# One Nanobody on SixA, Mutation by Mutation

The target is the phosphohistidine phosphatase SixA, from the Terrabacteria group.

Target sequence: MRVYFLRHGKAEDRAEWQGRDADRPLTPEGEEIMRREAEALRAMGLAPDVIVTSPLARARRTAEIVADGLGLSGRLVEDDRLAPGFDLDRLEQVFASRAPGARTVLVVGHEPDFSETVSALIGGGDVVMKKGGLARVDVAAPAAGGGRLEWLLTPALLGGR

Starting nanobody: QVQLVESGGGSVQAGGSLRLSCAASGSINNLYVAGWFRQAPGKEREGVAALSLVTDSTYYANSVKGRFTVSLDNAKNTVYLQMNSLKPEDTALYYCAAGDKYSPRDFRPSDYNYWGQGTQVTVSA

Predicted complex (target, then binder):
């Protein structure tokens, strides 16, 4: 299975946000960067069979922007297993529940969960995922050492910002 | 730091009701789950009910579905467990818990950072 791990875009500063962390939104700049990223992903021909997002506002909005830019909004679903605390075990559960028979999956979520999960899949290493960063991992098994990192990209490399 | 203090436990006859309260000291804005676990004598601790602080969805163990309701009063920073149609099998020490890892479906105790001391519920036949 080809898995794209997308970290949510730039969000409002946590220190300045007055409500629940789950409701902390993308900044206007963060939204614009994700729109440009989505255009670049469409030009690359990225077309996941399913897009699964964390329910946190900043992740859901990132997923909505990317799905819209790809013309794939009908493939977007929410799954709370992608919320903070996500790990390899939850990745397996997400595949079974949301991506049965899928060849390509885009998941949208959080740090440090995504860098730790990608590191576990590839047998270790220090993986840095920036906000709006995207990793492609070819997953043979959702277990430690069960994947291959094909590439890791930043919004700057994708959309020039 | 969050501290959790349970109250409302006690003795009741089968078919009765109790409402447990869990007052949180400190902000819960950075937590993603709150819920209730229980431990009967000689048994392992088990999940009872959980509330997502992200989606506001509620989750229940099969043994309590339709009888128990978990809720949050944001103004009082208090989580409740309304327990109706109580059975002798519900007799246990009930713990309030909350965490910054999202686990309401799985009831994984390791995902809960904060625990209360427990309040005893006893249901007589």
């Amino acid at each position: 299975m080809r898995v794209y791990f997308l970290r949510h875009g730039k969000a409002e500063d946590r220190a300045e946000w007055q409500g629940r962390d789950a409701d902390r939104p993308l900044t206007p700049e963060g939204e614009e960067i994700m729109r440009r990223e989505a255009e670049a992903l469409r030009a690359m021909g990225l077309a996941p069979d399913v897009i699964v997002t964390s329910p946190l506002a900043r992740a859901r909005r990132t997923a909505e922007i990317v799905a819209d830019g790809l013309g794939l909004s009908g493939r977007l679903v929410e799954d709370d297993r992608l919320a903070p605390g996500f790990d390899l075990d939850r990745l397996e559960q997400v595949f079974a529940s949301r991506a049965p028979g899928a060849r390509t999956v885009l998941v949208v979520g959080h740090e440090p969960d995504f860098s730790e999960t990608v590191s576990a899949l590839i047998g270790g290493g220090d993986v840095v995922m920036k906000k709006g960063g995207l990793a492609r991992v070819d997953v043979a098994a959702p277990a430690a050492g069960g994947g291959r990192l094909e590439w890791l990209l930043t919004p700057a490399l994708l959309g020039g910002r | 730091q969050v501290q959790l203090v349970e109250s409302g436990g006690g003795s009741v006859q089968a078919g009765g009701s109790l409402r447990l309260s869990c007052a949180a000291s400190g902000s819960i804005n950075n937590l993603y789950v709150a819920g209730w676990f229980r431990q009967a004598p000689g048994k392992e601790r088990e999940g009872v009910a959980a509330l997502s602080l992200v989606t506001d969805s509620t989750y229940y163990a099969n043994s309590v579905k339709g009888r128990f309701t978990v809720s949050l009063d944001n103004a009082k920073n208090t989580v409740y467990l309304q327990m109706n149609s109580l059975k002798p099998e519900d007799t246990a020490l009930y713990y309030c818990a909350a965490g910054d890892k999202y686990s309401p479906r799985d009831f994984r105790p390791s995902d809960y950072n904060y625990w209360g001391q427990g309040t005893q519920v006893t249901v007589s036949a």

Every structure and every outcome below was computed, with each effect read from a predicted model of the binding interface and none measured in a laboratory. Residues are numbered sequentially along each chain shown.

## 1. Asn30Asp and Tyr102Ala

The first candidate carried two mutations in the binder: Asn30Asp in CDR1 and Tyr102Ala in CDR3. Its predicted affinity class was improved, so it became the working design.

Asn30 had made only light contact with the target's Arg14 and Asp21. Asp30 formed a salt bridge with Arg14, although it also sat near the like-charged Asp21. Tyr102 had hydrogen-bonded to the target's Asp80, packed against Asp80 and Ala83, and bonded through its backbone to Pro84 and Arg90. Ala102 kept only the backbone pairing with Pro84. Nearby, the binder's Ser103 gained a hydrogen bond to Asp80, while its Asp56 lost a salt bridge with the target's Arg20. The new charge pair with Arg14 probably helped, but the two mutations were not separated.

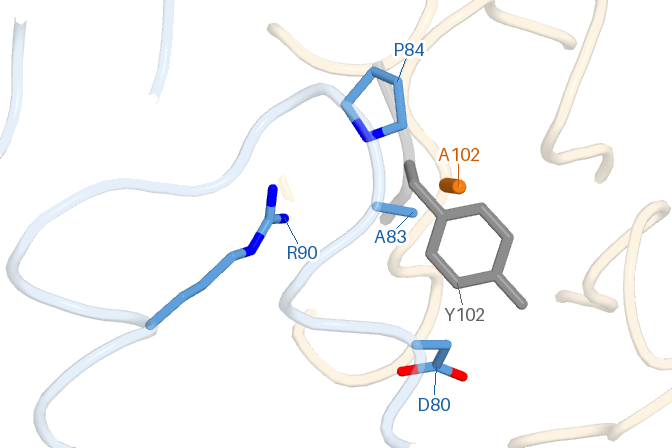
Tyr102Ala, with the old side chain in gray, the new one in orange, and the target's Asp80, Ala83, Pro84 and Arg90 in blue. Only one of the repeated predictions is pictured each time, with dashes for its possible hydrogen bonds; some don't hold up in repeat predictions, and the text doesn't count them.

## 2. Arg108Leu

The next candidate changed one CDR3 residue, Arg108Leu. For this variant, predicted affinity for the target fell relative to the working design, which stayed as it was.

Arg108 had formed salt bridges with the target's Asp87 and Asp89 and had packed on its Arg90. Leu108 kept only a slight touch on Arg90, and the binder's Ser103 lost its hydrogen bond to Asp80. The likely reason is charge: leucine is neutral and greasy, so it cannot pair with two aspartates.

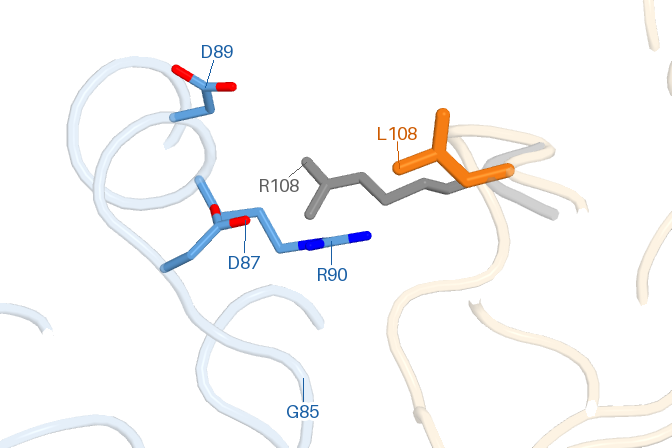
Arg108Leu, shown with the target's Gly85, Asp87, Asp89 and Arg90.

## 3. Ser57Arg and Pro104Ser

This candidate paired Ser57Arg in CDR2 with Pro104Ser in CDR3. Once it was adopted as the new working design, the binder was predicted to hold the target more tightly.

Ser57 had no lasting contact with the target. Arg57 formed salt bridges with the target's Glu78 and Asp80 and lay against Asp80. At position 104, proline's faint contact with Asp80 gave way to equally faint contacts between serine and the target's Arg81, Arg90 and Gln93. The binder's Thr55 gained a hydrogen bond to Asp80, while its Arg105 lost a salt bridge with that same residue. A positive side chain facing two acidic ones is a plausible source of the gain, though Pro104Ser may have contributed.

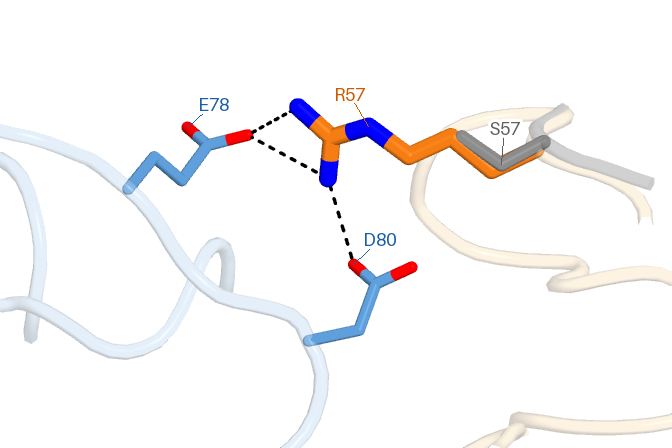
Ser57Arg, shown with the target's Glu78 and Asp80.

## 4. Ser103Thr

Here a single CDR3 residue changed, Ser103Thr. With this mutation, predicted binding came out about equal to that of the working design, which was kept.

Ser103 had only brushed the target's Asp80. Thr103 brushed Asp80, Arg81 and Arg90, again without a firm contact, and the binder's Tyr32 no longer packed on the target's Ala22. Threonine is only slightly larger than serine and keeps the hydroxyl group, which probably explains why so little changed.

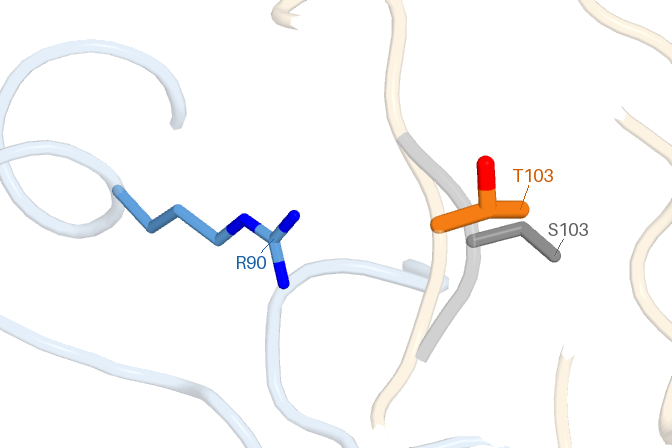
Ser103Thr, shown with the target's Arg90.

## 5. Asn29Gly and Leu53Gly

Two glycines came in together: Asn29Gly in CDR1 and Leu53Gly in CDR2. The predicted affinity class was badly compromised, and the working design did not change.

Asn29 had packed on the target's Gly19 and Arg20 while pairing backbone to backbone with Asp21. Gly29 kept the pairing but lost the packing. Leu53 had given a hydrogen bond from its backbone to Arg20, and Gly53 kept it. The binder's Arg57 also stopped packing on Asp80. Both changes removed side-chain bulk, which may explain the large drop, but the pair cannot be divided into separate effects.

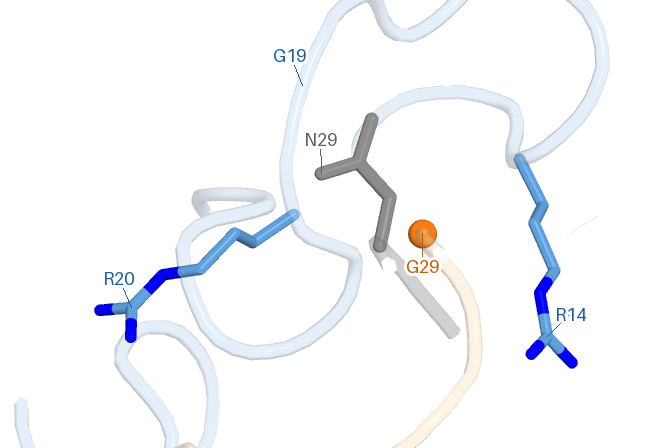
Asn29Gly, shown with the target's Arg14, Gly19 and Arg20.

## 6. Ser52Ala

This candidate made one small change in CDR2, Ser52Ala. For this variant, predicted affinity fell far below that of the working design, which was retained.

Both Ser52 and Ala52 made only marginal contact with the target's Asp80. Around them, the binder's Thr55 gained packing on Asp80, Arg57 lost its own packing there, and Ala102 no longer packed on Ala83. These modest shifts do not account for so large a loss. The mutation removed a polar hydroxyl group, but the contacts do not show what that group was doing.

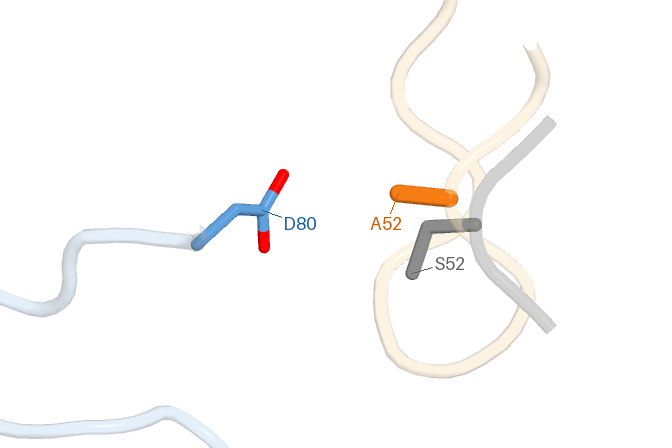
Ser52Ala, shown with the target's Asp80.

## 7. Tyr32Val and Asp106Asn

The next pair was Tyr32Val in CDR1 and Asp106Asn in CDR3. Had this variant been adopted, the binder would have been predicted to hold the target much more loosely, so the working design stood.

Tyr32 had hydrogen-bonded to the target's Asp21 and packed on Asp21, Ala22, Leu56 and Pro84. Asp106 had formed a salt bridge with the target's Arg90. The model could not place either replacement reliably, so no new contacts can be read from it. Valine lacks tyrosine's ring and hydroxyl, and asparagine lacks aspartate's charge. Either loss could have hurt.

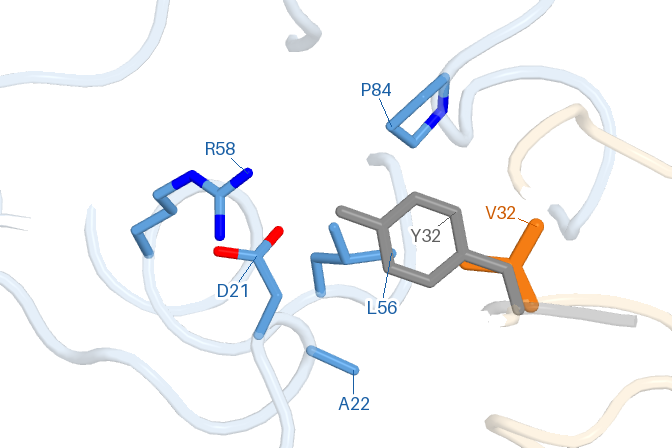
Tyr32Val, shown with the target's Asp21, Ala22, Leu56, Arg58 and Pro84.

## 8. Lys101Arg and Arg108Lys

Two CDR3 positions traded one positive residue for another: Lys101Arg and Arg108Lys. Predicted binding came out weaker than for the working design, which carried on unchanged.

Arg101 packed on the target's Pro84 and Gly85 just as Lys101 had. Lys108 kept the salt bridge with Asp87 but lost two things Arg108 had supplied: a side-chain hydrogen bond to the backbone of Gly85 and packing on Arg90. Lysine has the same charge but a smaller polar head, which probably left it less able to make several contacts at once.

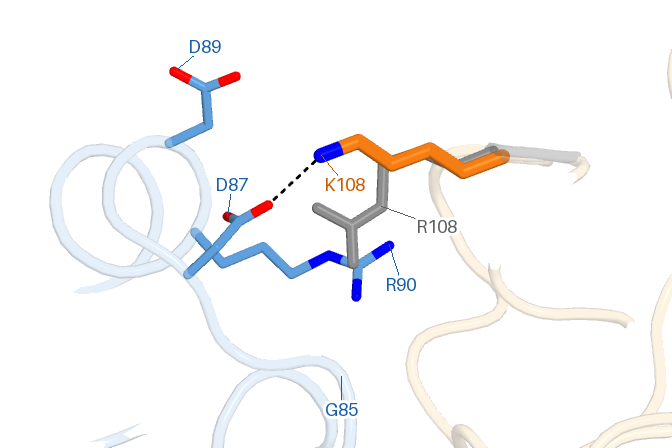
Arg108Lys, shown with the target's Gly85, Asp87, Asp89 and Arg90.

## 9. Lys101Tyr

Position 101 in CDR3 now changed alone, as Lys101Tyr. The predicted affinity class was strongly compromised, and the working design remained in place.

Lys101 had packed on the target's Pro84 and Gly85, whereas Tyr101 packed only on Gly85. The binder's Ser103 gained packing on Arg81 and Arg90, but Arg57 lost its packing on Asp80 and Arg108 lost its hydrogen bond to the backbone of Gly85. A bulky aromatic ring in place of a flexible chain may have disturbed these neighbors.

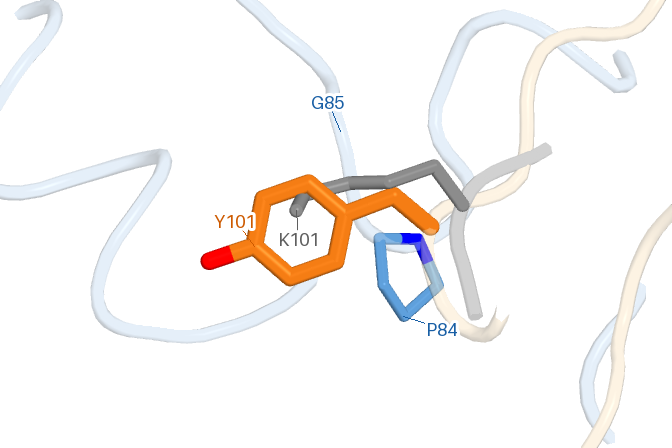
Lys101Tyr, shown with the target's Pro84 and Gly85.

## 10. Asp30Tyr and Ser52His

This candidate joined Asp30Tyr in CDR1 with Ser52His in CDR2. For the double variant, predicted affinity dropped far below that of the working design, which was kept.

Asp30 had been in a salt bridge with the target's Arg14, with Asp21 close by. Ser52 had only grazed Asp80. Neither new side chain could be positioned with confidence. Tyrosine has no negative charge to offer Arg14, a likely part of the loss, but the share owed to His52 is unknown.

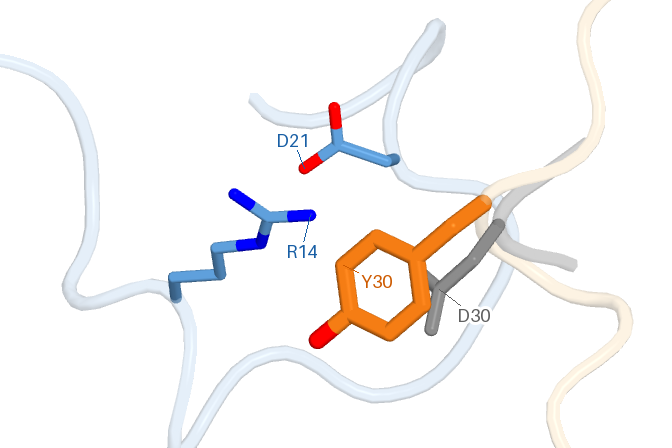
Asp30Tyr, shown with the target's Arg14 and Asp21.

## 11. Leu53Phe and Tyr59Lys

Two CDR2 residues changed together, Leu53Phe and Tyr59Lys. With them, the binder was predicted to hold the target more loosely, and the working design was not replaced.

Leu53's backbone hydrogen bond to the target's Arg20 was reduced to a faint touch by Phe53. Tyr59 had hydrogen-bonded to Asp80, but Lys59 made no lasting contact. The binder's Arg105 regained a salt bridge with Asp80, while Thr55 lost its hydrogen bond there. The loss of polar contacts around Asp80 probably outweighed the regained charge pair.

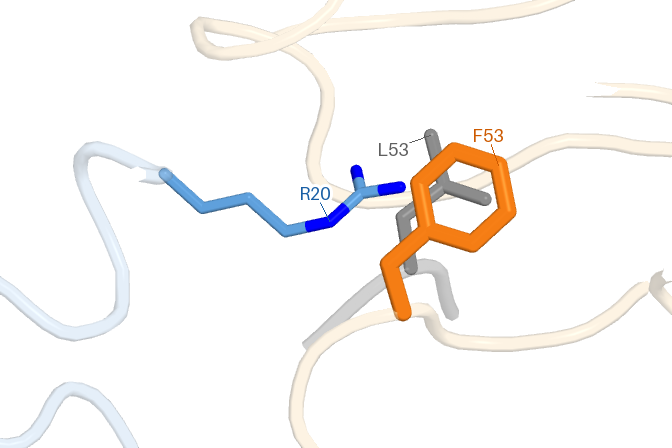
Leu53Phe, shown with the target's Arg20.

## 12. Asn29Asp and Leu53Tyr

The next candidate combined Asn29Asp in CDR1 with Leu53Tyr in CDR2. Predicted binding came out much weaker than for the working design, which stayed.

Both positions kept their listed contacts: Asp29 still packed on the target's Gly19 and Arg20 and paired with the backbone of Asp21, and Tyr53 kept the backbone hydrogen bond to Arg20. The visible losses lay elsewhere, in Thr55's hydrogen bond and Arg57's packing, both on Asp80. One possible factor is the extra negative charge close to the target's Asp21, but the contacts leave most of the drop unexplained.

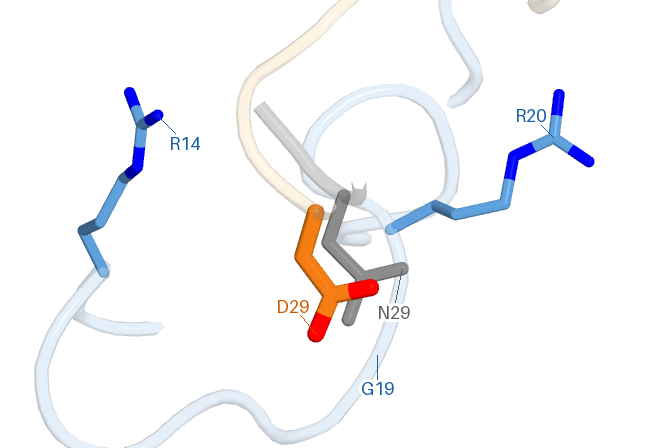
Asn29Asp, shown with the target's Arg14, Gly19 and Arg20.

## 13. Arg57Ser and Lys101Gly

This candidate returned position 57 in CDR2 to serine, Arg57Ser, and added Lys101Gly in CDR3. The predicted affinity class was severely compromised, so the working design was unaffected.

Ser57 lost the salt bridges with the target's Glu78 and Asp80. Gly101 kept only a trace of the packing on Pro84 and Gly85. The binder's Arg105 formed a salt bridge with Asp80, but Thr55 and Arg108 each lost a hydrogen bond. Removing one positive charge and one long side chain probably cost more than Arg105 could restore.

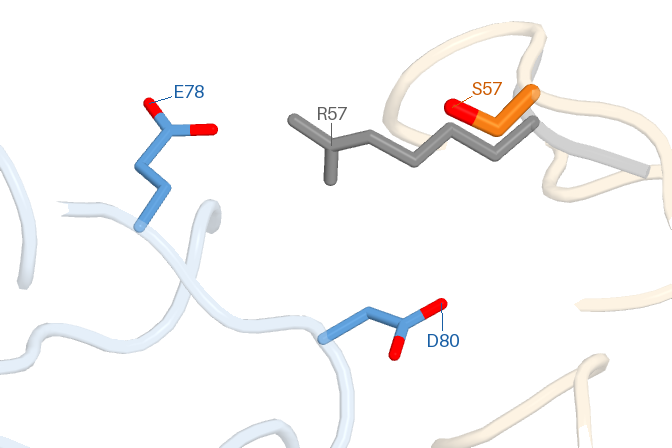
Arg57Ser, shown with the target's Glu78 and Asp80.

## 14. Tyr59Leu

Position 59 in CDR2 changed alone this time, as Tyr59Leu. For this variant, predicted affinity fell relative to the working design, which was retained.

Tyr59's hydrogen bond to the target's Asp80 disappeared, and Leu59 made no lasting contact. The binder's Arg105 gained salt bridges with Asp79 and Asp80, yet Arg57 lost its salt bridge with Glu78 and Thr55 its hydrogen bond to Asp80. Leucine has no polar group to offer an aspartate, which is the likeliest cause.

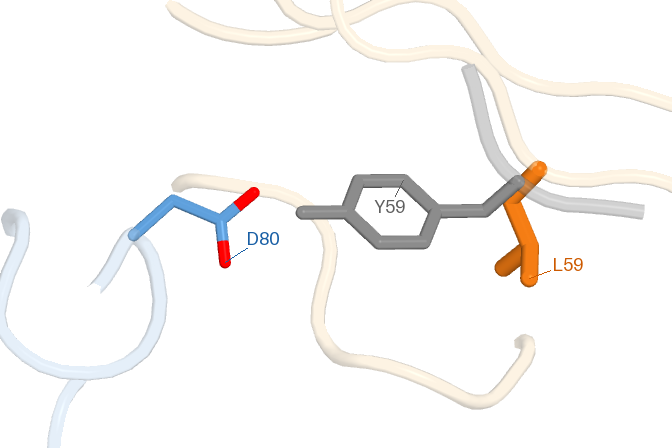
Tyr59Leu, shown with the target's Asp80.

## 15. Ser103Ala

Position 103 in CDR3 came up again, now as Ser103Ala. Once this variant was adopted as the working design, the binder was predicted to hold the target more tightly.

The contacts do not explain the gain. Ser103 and Ala103 both made only light contact with the target's Asp80, and the binder's Arg57 lost its packing there while keeping its salt bridges. At most, the result suggests that a polar group was not needed at this position.

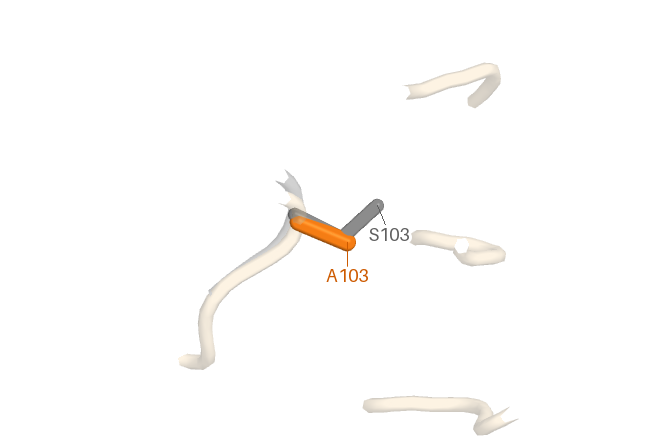
Ser103Ala, with no target residue close enough to be drawn.

## 16. Ser52Arg and Ala103Pro

This candidate paired Ser52Arg in CDR2 with Ala103Pro in CDR3. Predicted binding came out far weaker than for the working design, which held its place.

Ser52 and Ala103 had each touched the target's Asp80 only lightly. The model gave no dependable position for either replacement, so the contacts cannot say which did more harm. Arginine is far larger than serine, and proline is more rigid than alanine. Either could have upset the fit.

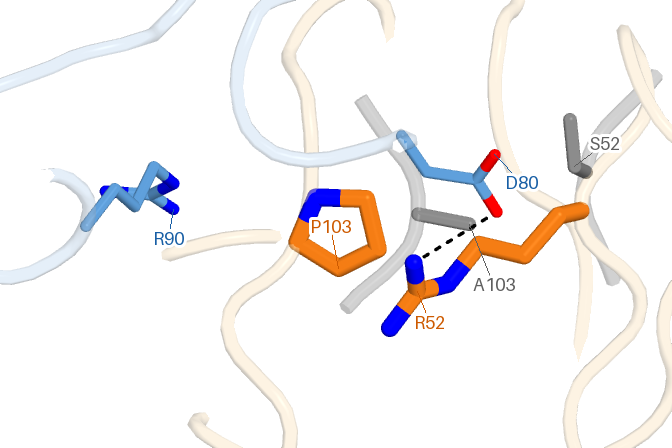
Ser52Arg and Ala103Pro, shown with the target's Asp80 and Arg90.

## 17. Ala102Pro and Arg108Lys

The last candidate changed two CDR3 residues, Ala102Pro and Arg108Lys. Its predicted affinity class was heavily compromised, and the working design stood.

Pro102 packed on more of the target than Ala102 had, touching Arg81, Ala83, Pro84, Gly85 and Arg90, but the backbone pairing with Pro84 was gone. Lys108 formed a salt bridge with Asp89 instead of Asp87 and lost its bond to the backbone of Gly85. The binder's Asp106 also exchanged its salt bridge with Arg90 for a hydrogen bond to Gln93. Proline has no backbone hydrogen to donate, which may have mattered here; extra packing evidently did not compensate.

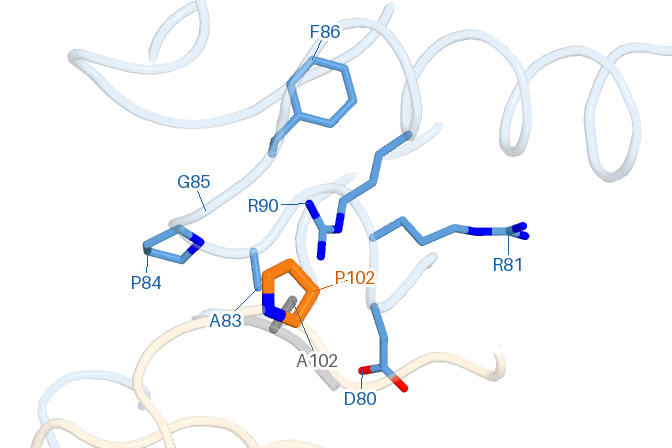
Ala102Pro, shown with the target's Asp80, Arg81, Ala83, Pro84, Gly85, Phe86 and Arg90.

## The best design

The best design overall was the candidate from the fifteenth trial. It differs from the start by Asn30Asp, Ser57Arg, Tyr102Ala, Ser103Ala and Pro104Ser, and its predicted affinity is far better than the starting nanobody's.

Final nanobody: QVQLVESGGGSVQAGGSLRLSCAASGSINDLYVAGWFRQAPGKEREGVAALSLVTDRTYYANSVKGRFTVSLDNAKNTVYLQMNSLKPEDTALYYCAAGDKAASRDFRPSDYNYWGQGTQVTVSA

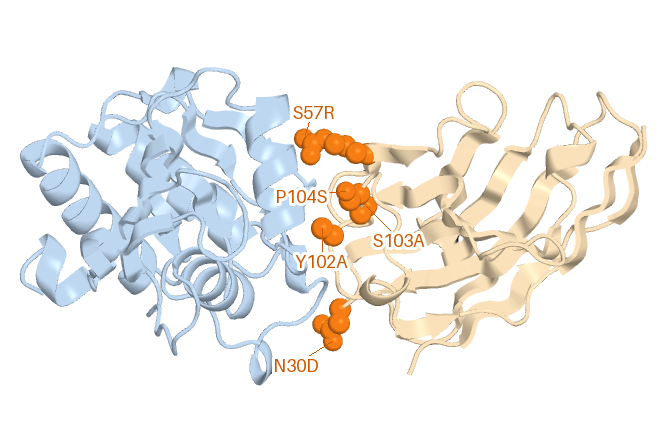
The whole final complex, with the target in pale blue, the binder in pale orange, and the side chains that differ from the start as orange spheres.

## What this target wants from a binder

The predictions favor a binder that matches charge with charge. Arg108 faces the target's Asp87 and is the best supported case: leucine was worse there on its own, and lysine appeared only in weaker pairs. Arg57 suits Glu78 and Asp80, and Asp30 suits Arg14, though both were only ever tested alongside other mutations. Asp106 and Asp111 both pair with Arg90. Asp106 is worth keeping, with the caution that its one replacement came with another change, and Asp111 was never varied.

Polar and aromatic side chains matter too. Tyr59 should keep its hydrogen bond to Asp80, since leucine alone weakened the prediction. Tyr32 probably needs both its ring and its hydroxyl, though it was tested only in a pair. Lys101 looks best as a long, flexible chain against Pro84 and Gly85, with tyrosine clearly disfavored.

Some positions favor small residues. Ser52 is best left alone, even though its contacts do not show why. Alanine is favored at 103 and works at 102, where the backbone pairing with Pro84 seems more valuable than bulk. Proline at either position appeared only in much weaker pairs. Asn29 and Leu53 are also safest unchanged, because every replacement tried there, always in combination, lowered the prediction.

The main things to avoid are greasy side chains facing the target's acidic residues, large replacements at position 52, and the assumption that more packing means tighter binding.